Scientist: The target is cyanate hydratase: MAQAPRLASLDSSIVDRLPAYSQTLFTAKTQAGLSFEAIAEKLGRSEVAVAAIFYGQATASAEDVEKLSELLAIPKEILAPQLMGFPDRGRAGPMPPVEPLIYRLYEIVQNYGYAYKAILNEKFGDGIMSAICFNTKVEKEIDETGAPWVVITLKGKWCVFPETASRPHVWPFKKLTRSKATVHSFLEGE

The starting nanobody, numbered sequentially along its chain, is: QVQLVESGGGLVQAGGSLRLSCAASGFILNTPQMWWYRQAPGKEREWVAAINVIIGMPWYADSVKGRFTISRDNAKNTVYLQMNSLKPEDTAVYYCNVRVVKGKASIEEYWGQGTQVTVSA

Modelled complex:
């Protein structure tokens, strides 16, 4: 009566845009009966980080390759040169995405991106949230009626836009002199 | 009690052929993966070939590709390494290796005793 685990498989619609090793990794994952959660726990990585390696969007460390080799039963000598290189991240395909689940993630940005931007600018100033110094996770919540809810957490470091072309936002307001760098800001103390 | 026994090693002249066997016994588990490694004196053990019958892929190290062929006889629970066009550099003790999954993400590894292959000039 127990059901087999439902495991993500590689969608045929994207296969041609992925490195060949993506097929190998997904096939081995299916044969091992491992979820991304199980693999992530063993690697000490997030689920999304592991999935990104499978999709050719992230690099694996030597330690990641050792553990993947054990879990997936693929020789590390096959994995290392493929996973430790520099990924070709230009394979994303056309925008907007047509896959319905992915389209809804895009639609969130379409509908609320400028609201997010306005609030982020008020809280942090002129800059961006890093997608490199970045963590994300996907969780499931069940409400009182038994209905499932998706929770996606995005946590990225705030990066100020480069100052190479702009001045600091702080101005010395009390006086201006030839040695203006020497004393100014410091009159305010802040 | 998993046991692996390699056989088929010996002395052969360069350009010759040998066929190694690795017979597995005591297996109760579904084990799709068998591996060959080799170790020359004073060198580290190096991977040679692997086969996974479920994935349908044999894999070979670059140094043996095109010369060695790995195969499996499911009825005998035996893996073979056909070694053709042997070179003196192929001289080593050859080991088979099996990895057995014990529960989720838990893997045990077993090694045979090894069989000596010596390739003379």
């Amino acid at each position: 009566m127990a059901q087999a685990p439902r495991l993500a498989s590689l969608d045929s619609s994207i296969v041609d845009r992925l490195p060949a090793y993506s097929q190998t990794l997904f096939t081995a994952k299916t044969q091992a009966g491992l979820s991304f959660e199980a693999i992530a726990e063993k690697l000490g990585r997030s689920e999304v980080a592991v999935a990104a390696i499978f999709y050719g969007q992230a690099t694996a460390s030597a330690e990641d390759v050792e553990k993947l080799s054990e879990l997936l039963a693929i020789p590390k000598e096959i994995l290392a040169p493929q996973l430790m290189g520099f990924p070709d991240r230009g394979r994303a395909g056309p925008m907007p995405p047509v896959e319905p689940l992915i389209y809804r993630l895009y639609e969130i940005v379409q509908n609320y991106g400028y609201a997010y931007k306005a609030i982020l600018n008020e809280k942090f100033g002129d800059g961006i949230m890093s997608a490199i110094c970045f963590n994300t996770k996907v969780e499931k919540e069940i409400d009182e009626t038994g209905a499932p809810w998706v929770v996606i957490t995005l946590k990225g470091k705030w990066c100020v836009f480069p100052e190479t072309a702009s001045r600091p936002h702080v101005w010395p307001f009390k006086k201006l002199t030839r040695s203006k760098a020497t004393v100014h800001s410091f009159l305010e103390g802040e | 009690q998993v046991q692996l026994v390699e056989s088929g090693g010996g002395l052969v002249q360069a350009g010759g052929s040998l066929r190694l066997s690795c017979a597995a016994s005591g297996f109760i588990l579904n084990t799709p993966q068998m591996w060959w490694y080799r170790q020359a004196p004073g060198k580290e053990r190096e991977w040679v070939a692997a086969i996974n019958v479920i994935i349908g892929m044999p894999w070979y190290a670059d140094s043996v590709k095109g010369r060695f062929t790995i195969s499996r006889d499911n009825a005998k629970n035996t893996v073979y390494l056909q070694m053709n066009s042997l070179k003196p550099e192929d001289t080593a003790v050859y080991y088979c290796n099996v990895r057995v999954v014990k529960g989720k993400a838990s893997i045990e590894e077993y090694w045979g005793q090894g069989t000596q292959v010596t390739v003379s000039a």

Colleague: Every structure and binding outcome here is computed, not measured.

Scientist: True or false: lysine in place of Glu109, in the binder's CDR3, would boost predicted affinity.

Colleague: True, predicted affinity goes up. The starting binder has no reliable placement on the target, whereas Lys109 forms a salt bridge with the target's helical Glu70. Reversing the charge plausibly turns repulsion into attraction. This becomes the working design.

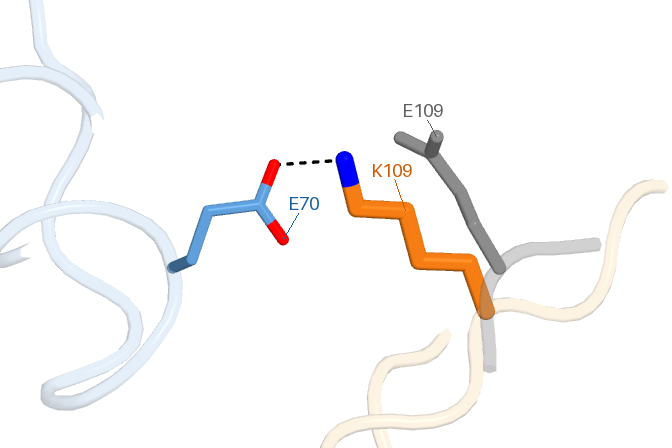
Lysine in place of Glu109 beside target Glu70, with the old side chain gray, the new one orange and the target blue. Throughout, dashed lines are the polar contacts of just the one model drawn; only those that persist from model to model count as bonds in the text.

Scientist: Is glutamine in place of Ile107, also in CDR3, predicted to strengthen or weaken binding?

Colleague: Neither; predicted binding stays about the same. Ile107 rests against target Glu70 and Leu71, while glutamine only grazes them and Ala73, so that packing seems dispensable. The working design keeps isoleucine.

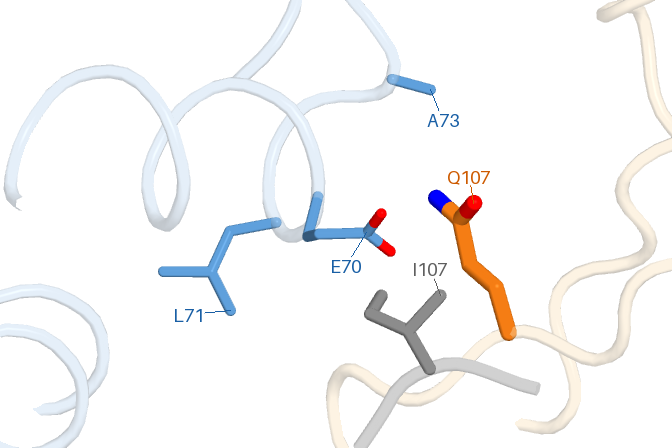
Glutamine in place of Ile107, with target Glu70, Leu71 and Ala73.

Scientist: Are arginine in place of Lys104, phenylalanine in place of Ile107 and serine in place of Lys109 likely to harm binding?

Colleague: Yes, likely very harmful, so they are dropped. The old CDR3 residues meet target Ala38, Glu70 and Leu71; the variant has no dependable placement. Serine cannot keep the salt bridge, a possible cause that this round doesn't isolate.

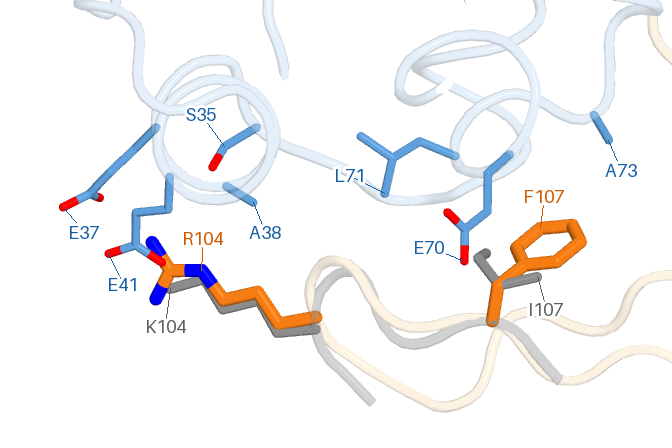
Phenylalanine in place of Ile107 and arginine in place of Lys104, with target residues including Ala38, Glu70 and Leu71.

Scientist: Is binding gained or reduced with valine in place of Ile55, phenylalanine in place of Arg99 and asparagine in place of Ile107?

Colleague: Sharply reduced, in the prediction. Ile55 in CDR2 lies against target Thr27 and Ala28, Arg99 in CDR3 brushes target Ser69 and Glu70, and Ile107 meets target Glu70 and Leu71. With these replaced, no convincing complex emerges. The working design stands.

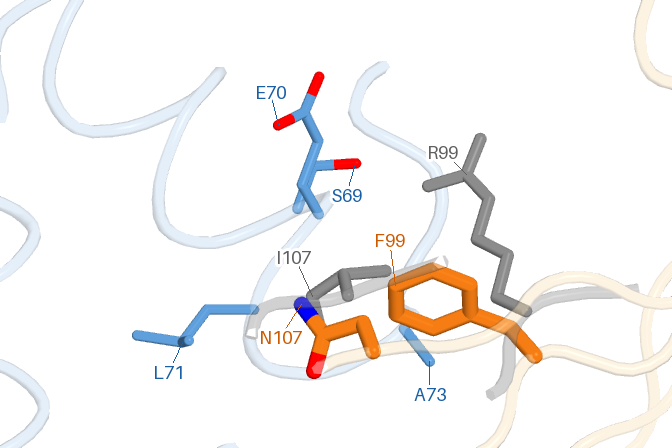
Phenylalanine in place of Arg99 and asparagine in place of Ile107, with target Ser69, Glu70, Leu71 and Ala73.

Scientist: What affinity change is expected from phenylalanine in place of Trp35, aspartate in place of Asn52, tyrosine in place of Ile54 and threonine in place of Ile107?

Colleague: A large expected decrease, so none is kept. Trp35 in CDR1 covers the target's Ala73, Ile74 and Pro75 loop. In CDR2, Asn52 hydrogen-bonds to target Gln31, which Ile54 also touches. The variant's position is uncertain; a smaller ring may cover the loop poorly, but any of the changes could contribute.

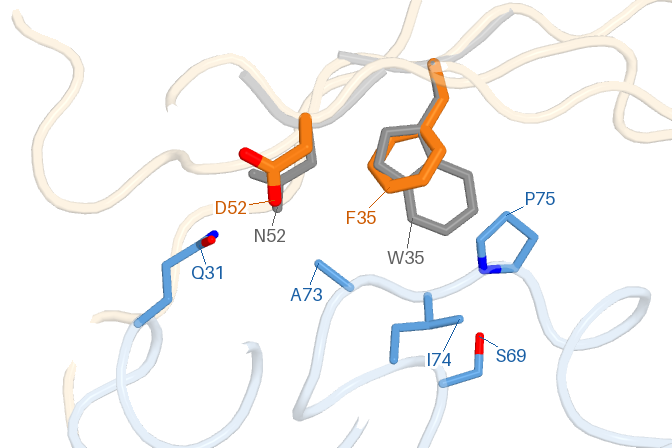
Phenylalanine in place of Trp35 and aspartate in place of Asn52, overlaid on the earlier pose, with target Gln31, Ala73, Ile74 and Pro75.

Scientist: I'm deciding whether to order leucine in place of Gln33, in CDR1. Does it bind better or worse than the working design?

Colleague: Far worse, by prediction. Gln33 sits against target Ala73, and leucine alone leaves the binder without a credible placement. Its branched, nonpolar side chain may fit badly beside that loop. Glutamine stays.

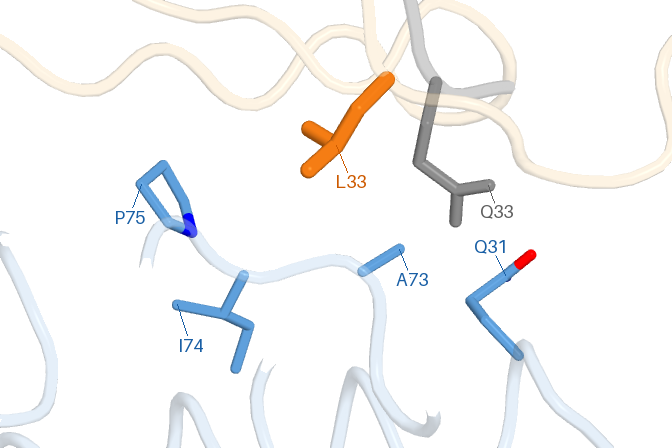
Leucine in place of Gln33, with target Gln31, Ala73, Ile74 and Pro75.

Scientist: True or false: isoleucine in place of Pro32, arginine in place of Val101, glutamate in place of Ser106 and valine in place of Ile107 would boost affinity.

Colleague: True, computed affinity rises, and all are carried forward. Val101 only skims target Ala32 and Leu71; the longer arginine presses against the former and hydrogen-bonds to the latter's backbone. Ile32 loses proline's contact with target Gln31, Val107 just grazes target Glu70, and binder position 106 makes no lasting contact either way. Arginine is a plausible contributor, though it isn't tested alone.

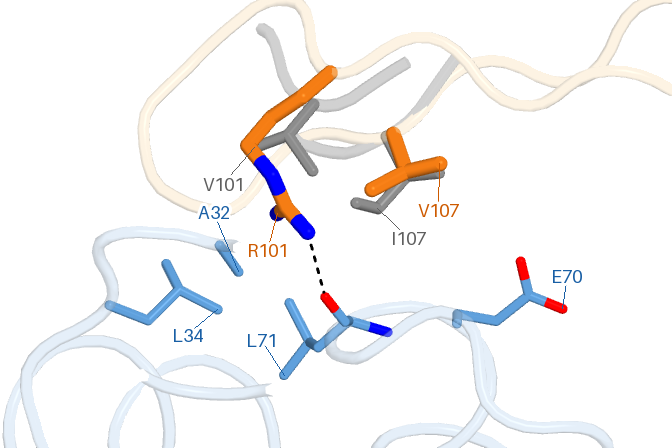
Arginine in place of Val101 and valine in place of Ile107, with target Ala32, Leu34, Glu70 and Leu71.

Scientist: Are leucine in place of Trp35, arginine in place of Asn52, tyrosine in place of Arg101 and arginine in place of Lys109 predicted to strengthen or weaken binding?

Colleague: Predicted to weaken it greatly. The old residues supply loop packing, hydrogen bonds to target Gln31 and Leu71, and the salt bridge. The variant gives no trustworthy complex, so blame can't be assigned. The working design stands.

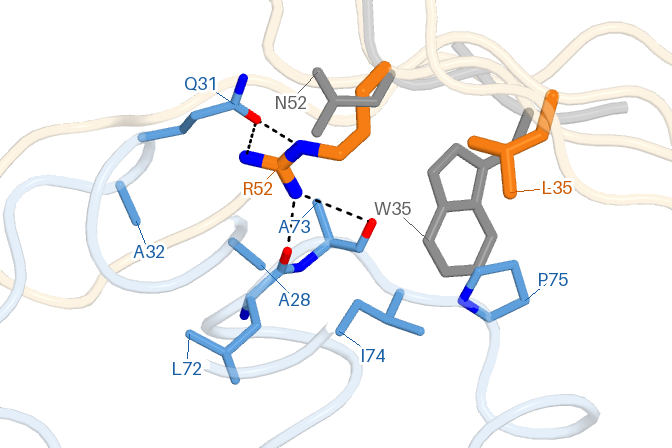
Arginine in place of Asn52 and leucine in place of Trp35, with target residues including Gln31, Ala73, Ile74 and Pro75.

Scientist: Is aspartate in place of Ala50, in CDR2, likely to be harmful?

Colleague: Yes, predicted binding falls steeply. Ala50 lightly touches target Pro75, and with aspartate the binder can't be placed reliably. A larger, charged group is probably costly to bury beside that nonpolar ring. Alanine stays.

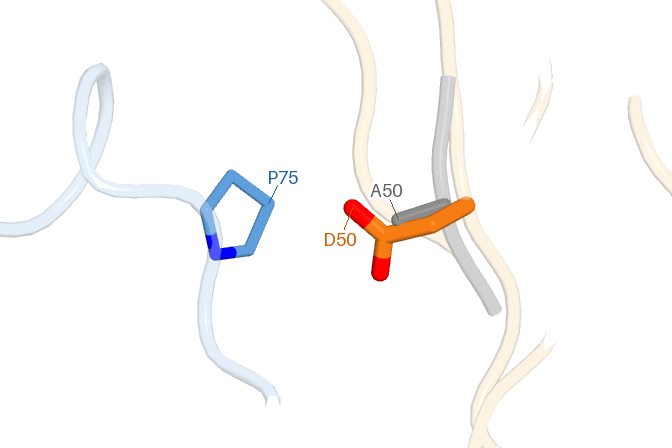
Aspartate in place of Ala50, overlaid on the earlier pose, with target Pro75.

Scientist: Is binding gained or reduced with glycine in place of Gln33, leucine in place of Ile54 and proline in place of Lys104?

Colleague: Gained, by a wide predicted margin, making this the working design. Gly33 only brushes target Ala73, Leu54 reaches target Ala32 as well as Gln31, and Pro104 trades target Ala38 for faint contact with Leu34 and Leu71. Asn52 shifts its hydrogen bonding from target Gln31 to the backbone of Leu72 and Ala73, while Ile55 picks up target Gln31. Glycine may let the binder settle differently, though the changes aren't separated. The gain comes despite losing Lys109's salt bridge and Arg101's contact with target Ala32.

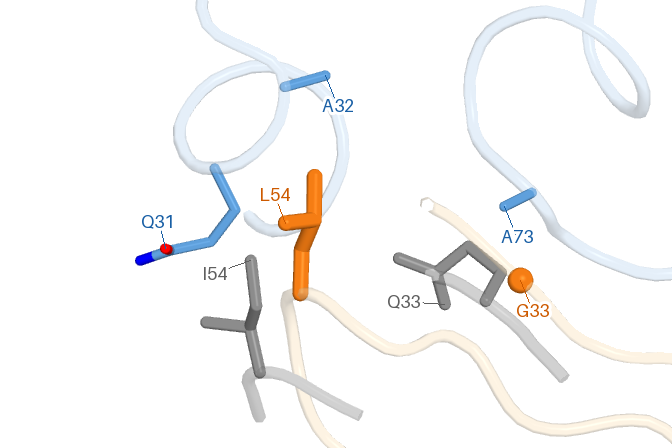
Leucine in place of Ile54 and glycine in place of Gln33, with target Gln31, Ala32 and Ala73.

Scientist: What is the expected affinity change with glutamate in place of Met57, in CDR2?

Colleague: None to speak of is predicted. Methionine makes no consistent contact and glutamate scarcely reaches target Thr24, suggesting a peripheral position. Methionine stays.

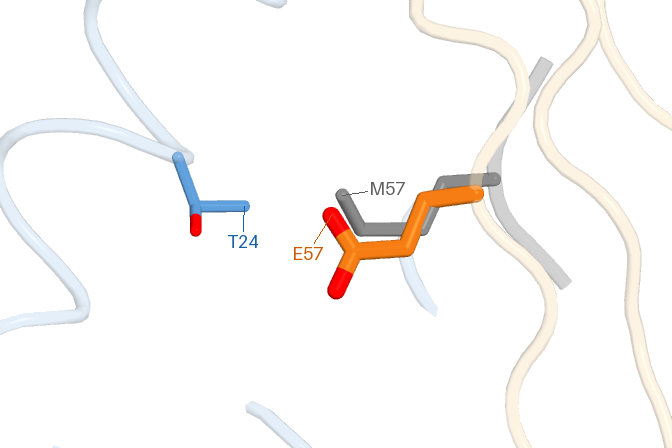
Glutamate in place of Met57, with target Thr24.

Scientist: Suppose I order proline in place of Gly33, proline in place of Leu54 and threonine in place of Arg101. Is binding better or worse?

Colleague: Much worse, as modelled, so they are discarded. Pro33 leans on target Ala73, and Pro54 meets target Thr27, Ala28 and Ile74, with a backbone hydrogen bond to Gln31. Arg99 even gains a salt bridge to target Glu70. But Thr101 loses arginine's hold on target Leu34 and Leu71, Asn52 loses its bond to target Leu72, and Ile32 and Ala50 lose their loop packing. The new contacts apparently don't compensate.

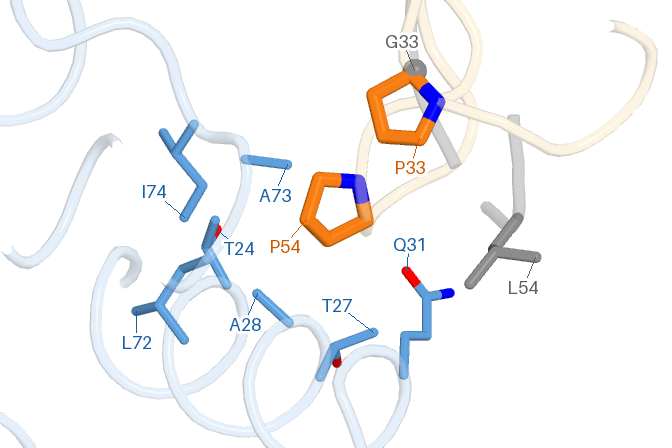
Prolines in place of Leu54 and Gly33, the old binder overlaid on the new pose, with target residues including Thr27, Gln31 and Ala73.

Scientist: True or false: valine in place of Ile32, valine in place of Asn52 and aspartate in place of Leu54 would boost affinity.

Colleague: False; predicted affinity goes down. Val32 keeps the contact Ile32 now has with target Ala73, but Val52 cannot make asparagine's hydrogen bonds, and Asp54 retains target Gln31 without Ala32. Lost bonds and added charge may both matter. The working design stands.

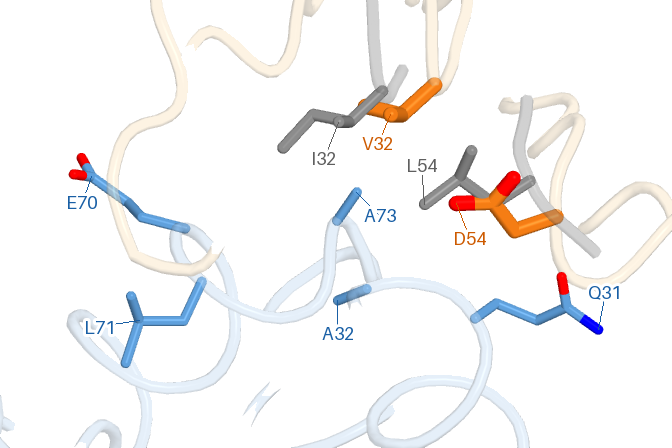
Valine in place of Ile32 and aspartate in place of Leu54, with target residues including Gln31, Ala32 and Ala73.

Scientist: Is serine in place of Asn52 predicted to strengthen or weaken binding?

Colleague: Neither; predicted binding holds level. Serine gives up the backbone hydrogen bonds and just grazes target Ala73. New packing may compensate: Leu54 against target Leu72 and Ala73, and Ile55 against target Ile74. Asparagine stays, though its bonds seem replaceable.

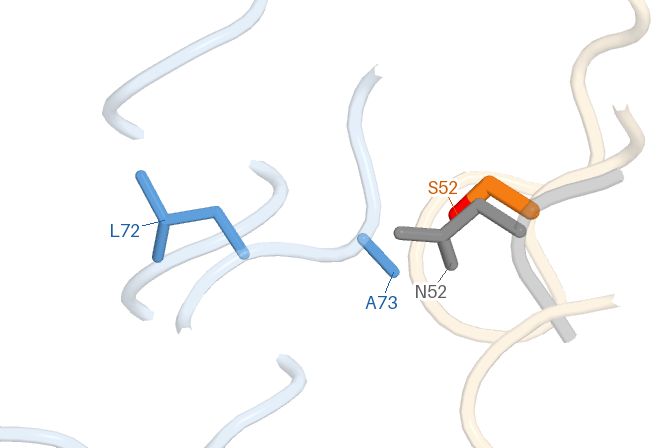
Serine in place of Asn52, with target Leu72 and Ala73.

Scientist: Is serine in place of Ala105, in CDR3, likely to harm binding?

Colleague: No, it is predicted to be neutral. Both small side chains rest against target Lys42, and the hydroxyl adds no evident bond. Alanine stays.

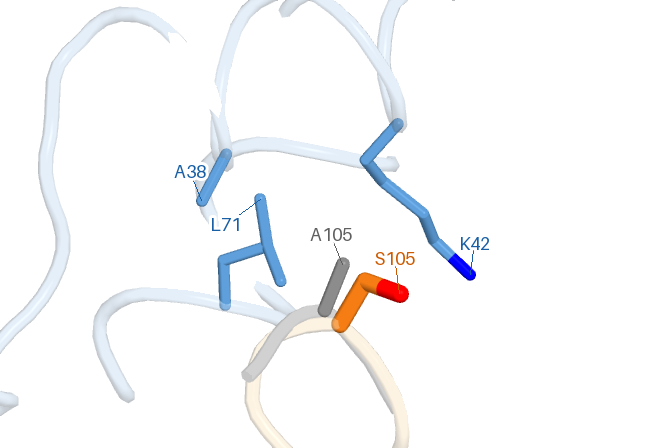
Serine in place of Ala105, with target Ala38, Lys42 and Leu71.

Scientist: Is binding gained or reduced with asparagine in place of Leu54?

Colleague: Neither; computed binding is about unchanged. Leucine's packing against target Gln31 and Ala32 fades to a light touch, and the contacts don't explain why that costs so little. Leucine stays.

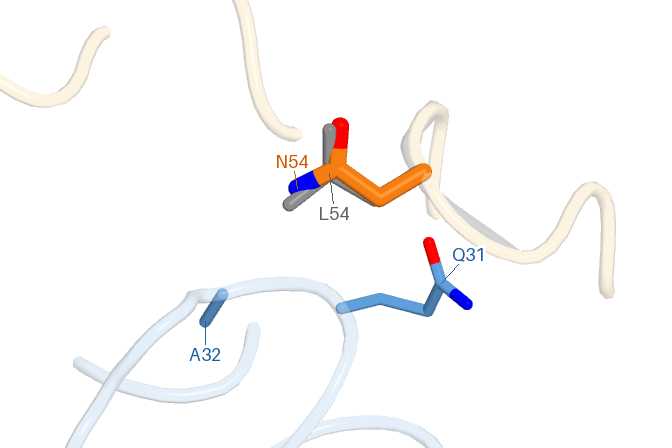
Asparagine in place of Leu54, with target Gln31 and Ala32.

Scientist: Which design comes out best overall?

Colleague: The working design from round ten, predicted to bind far better than the start, with a confidently modelled interface. It carries Ile32, Gly33, Leu54, Arg101, Pro104, Glu106, Val107 and Lys109: QVQLVESGGGLVQAGGSLRLSCAASGFILNTIGMWWYRQAPGKEREWVAAINVLIGMPWYADSVKGRFTISRDNAKNTVYLQMNSLKPEDTAVYYCNVRVRKGPAEVEKYWGQGTQVTVSA

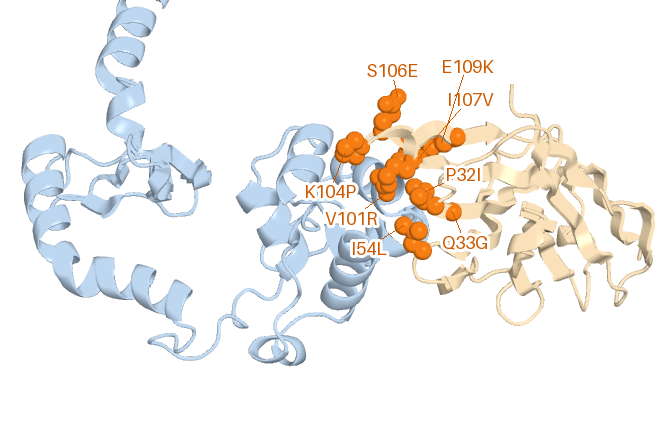
The final complex, target pale blue and binder pale orange, with side chains that differ from the start as orange spheres.

Scientist: What does this target want from a binder?

Colleague: The predictions favor nonpolar cover over the target's Ala73 to Ile78 stretch, supplied by the binder's aromatic Trp35, Trp59 and framework Trp47, along with Ile32 and a small Ala50. Aliphatic Leu54 and Ile55 cover target Thr27, Gln31 and Ala32, although position 54 tolerates asparagine. Asn52 and the long Arg101 hydrogen-bond to the target backbone from Leu71 to Ala73, with serine also acceptable at 52. A small residue at 105 meets target Lys42, and Val107 meets target Glu70. Lysine is favored over glutamate at 109 early on, though its salt bridge doesn't persist.

At binder position 33, glycine belongs to the best combination, while leucine is disfavored, as is aspartate at 50. Replacing Trp35 or Arg101, or putting proline at 33 or 54, also looks risky, but that evidence comes only from combined changes.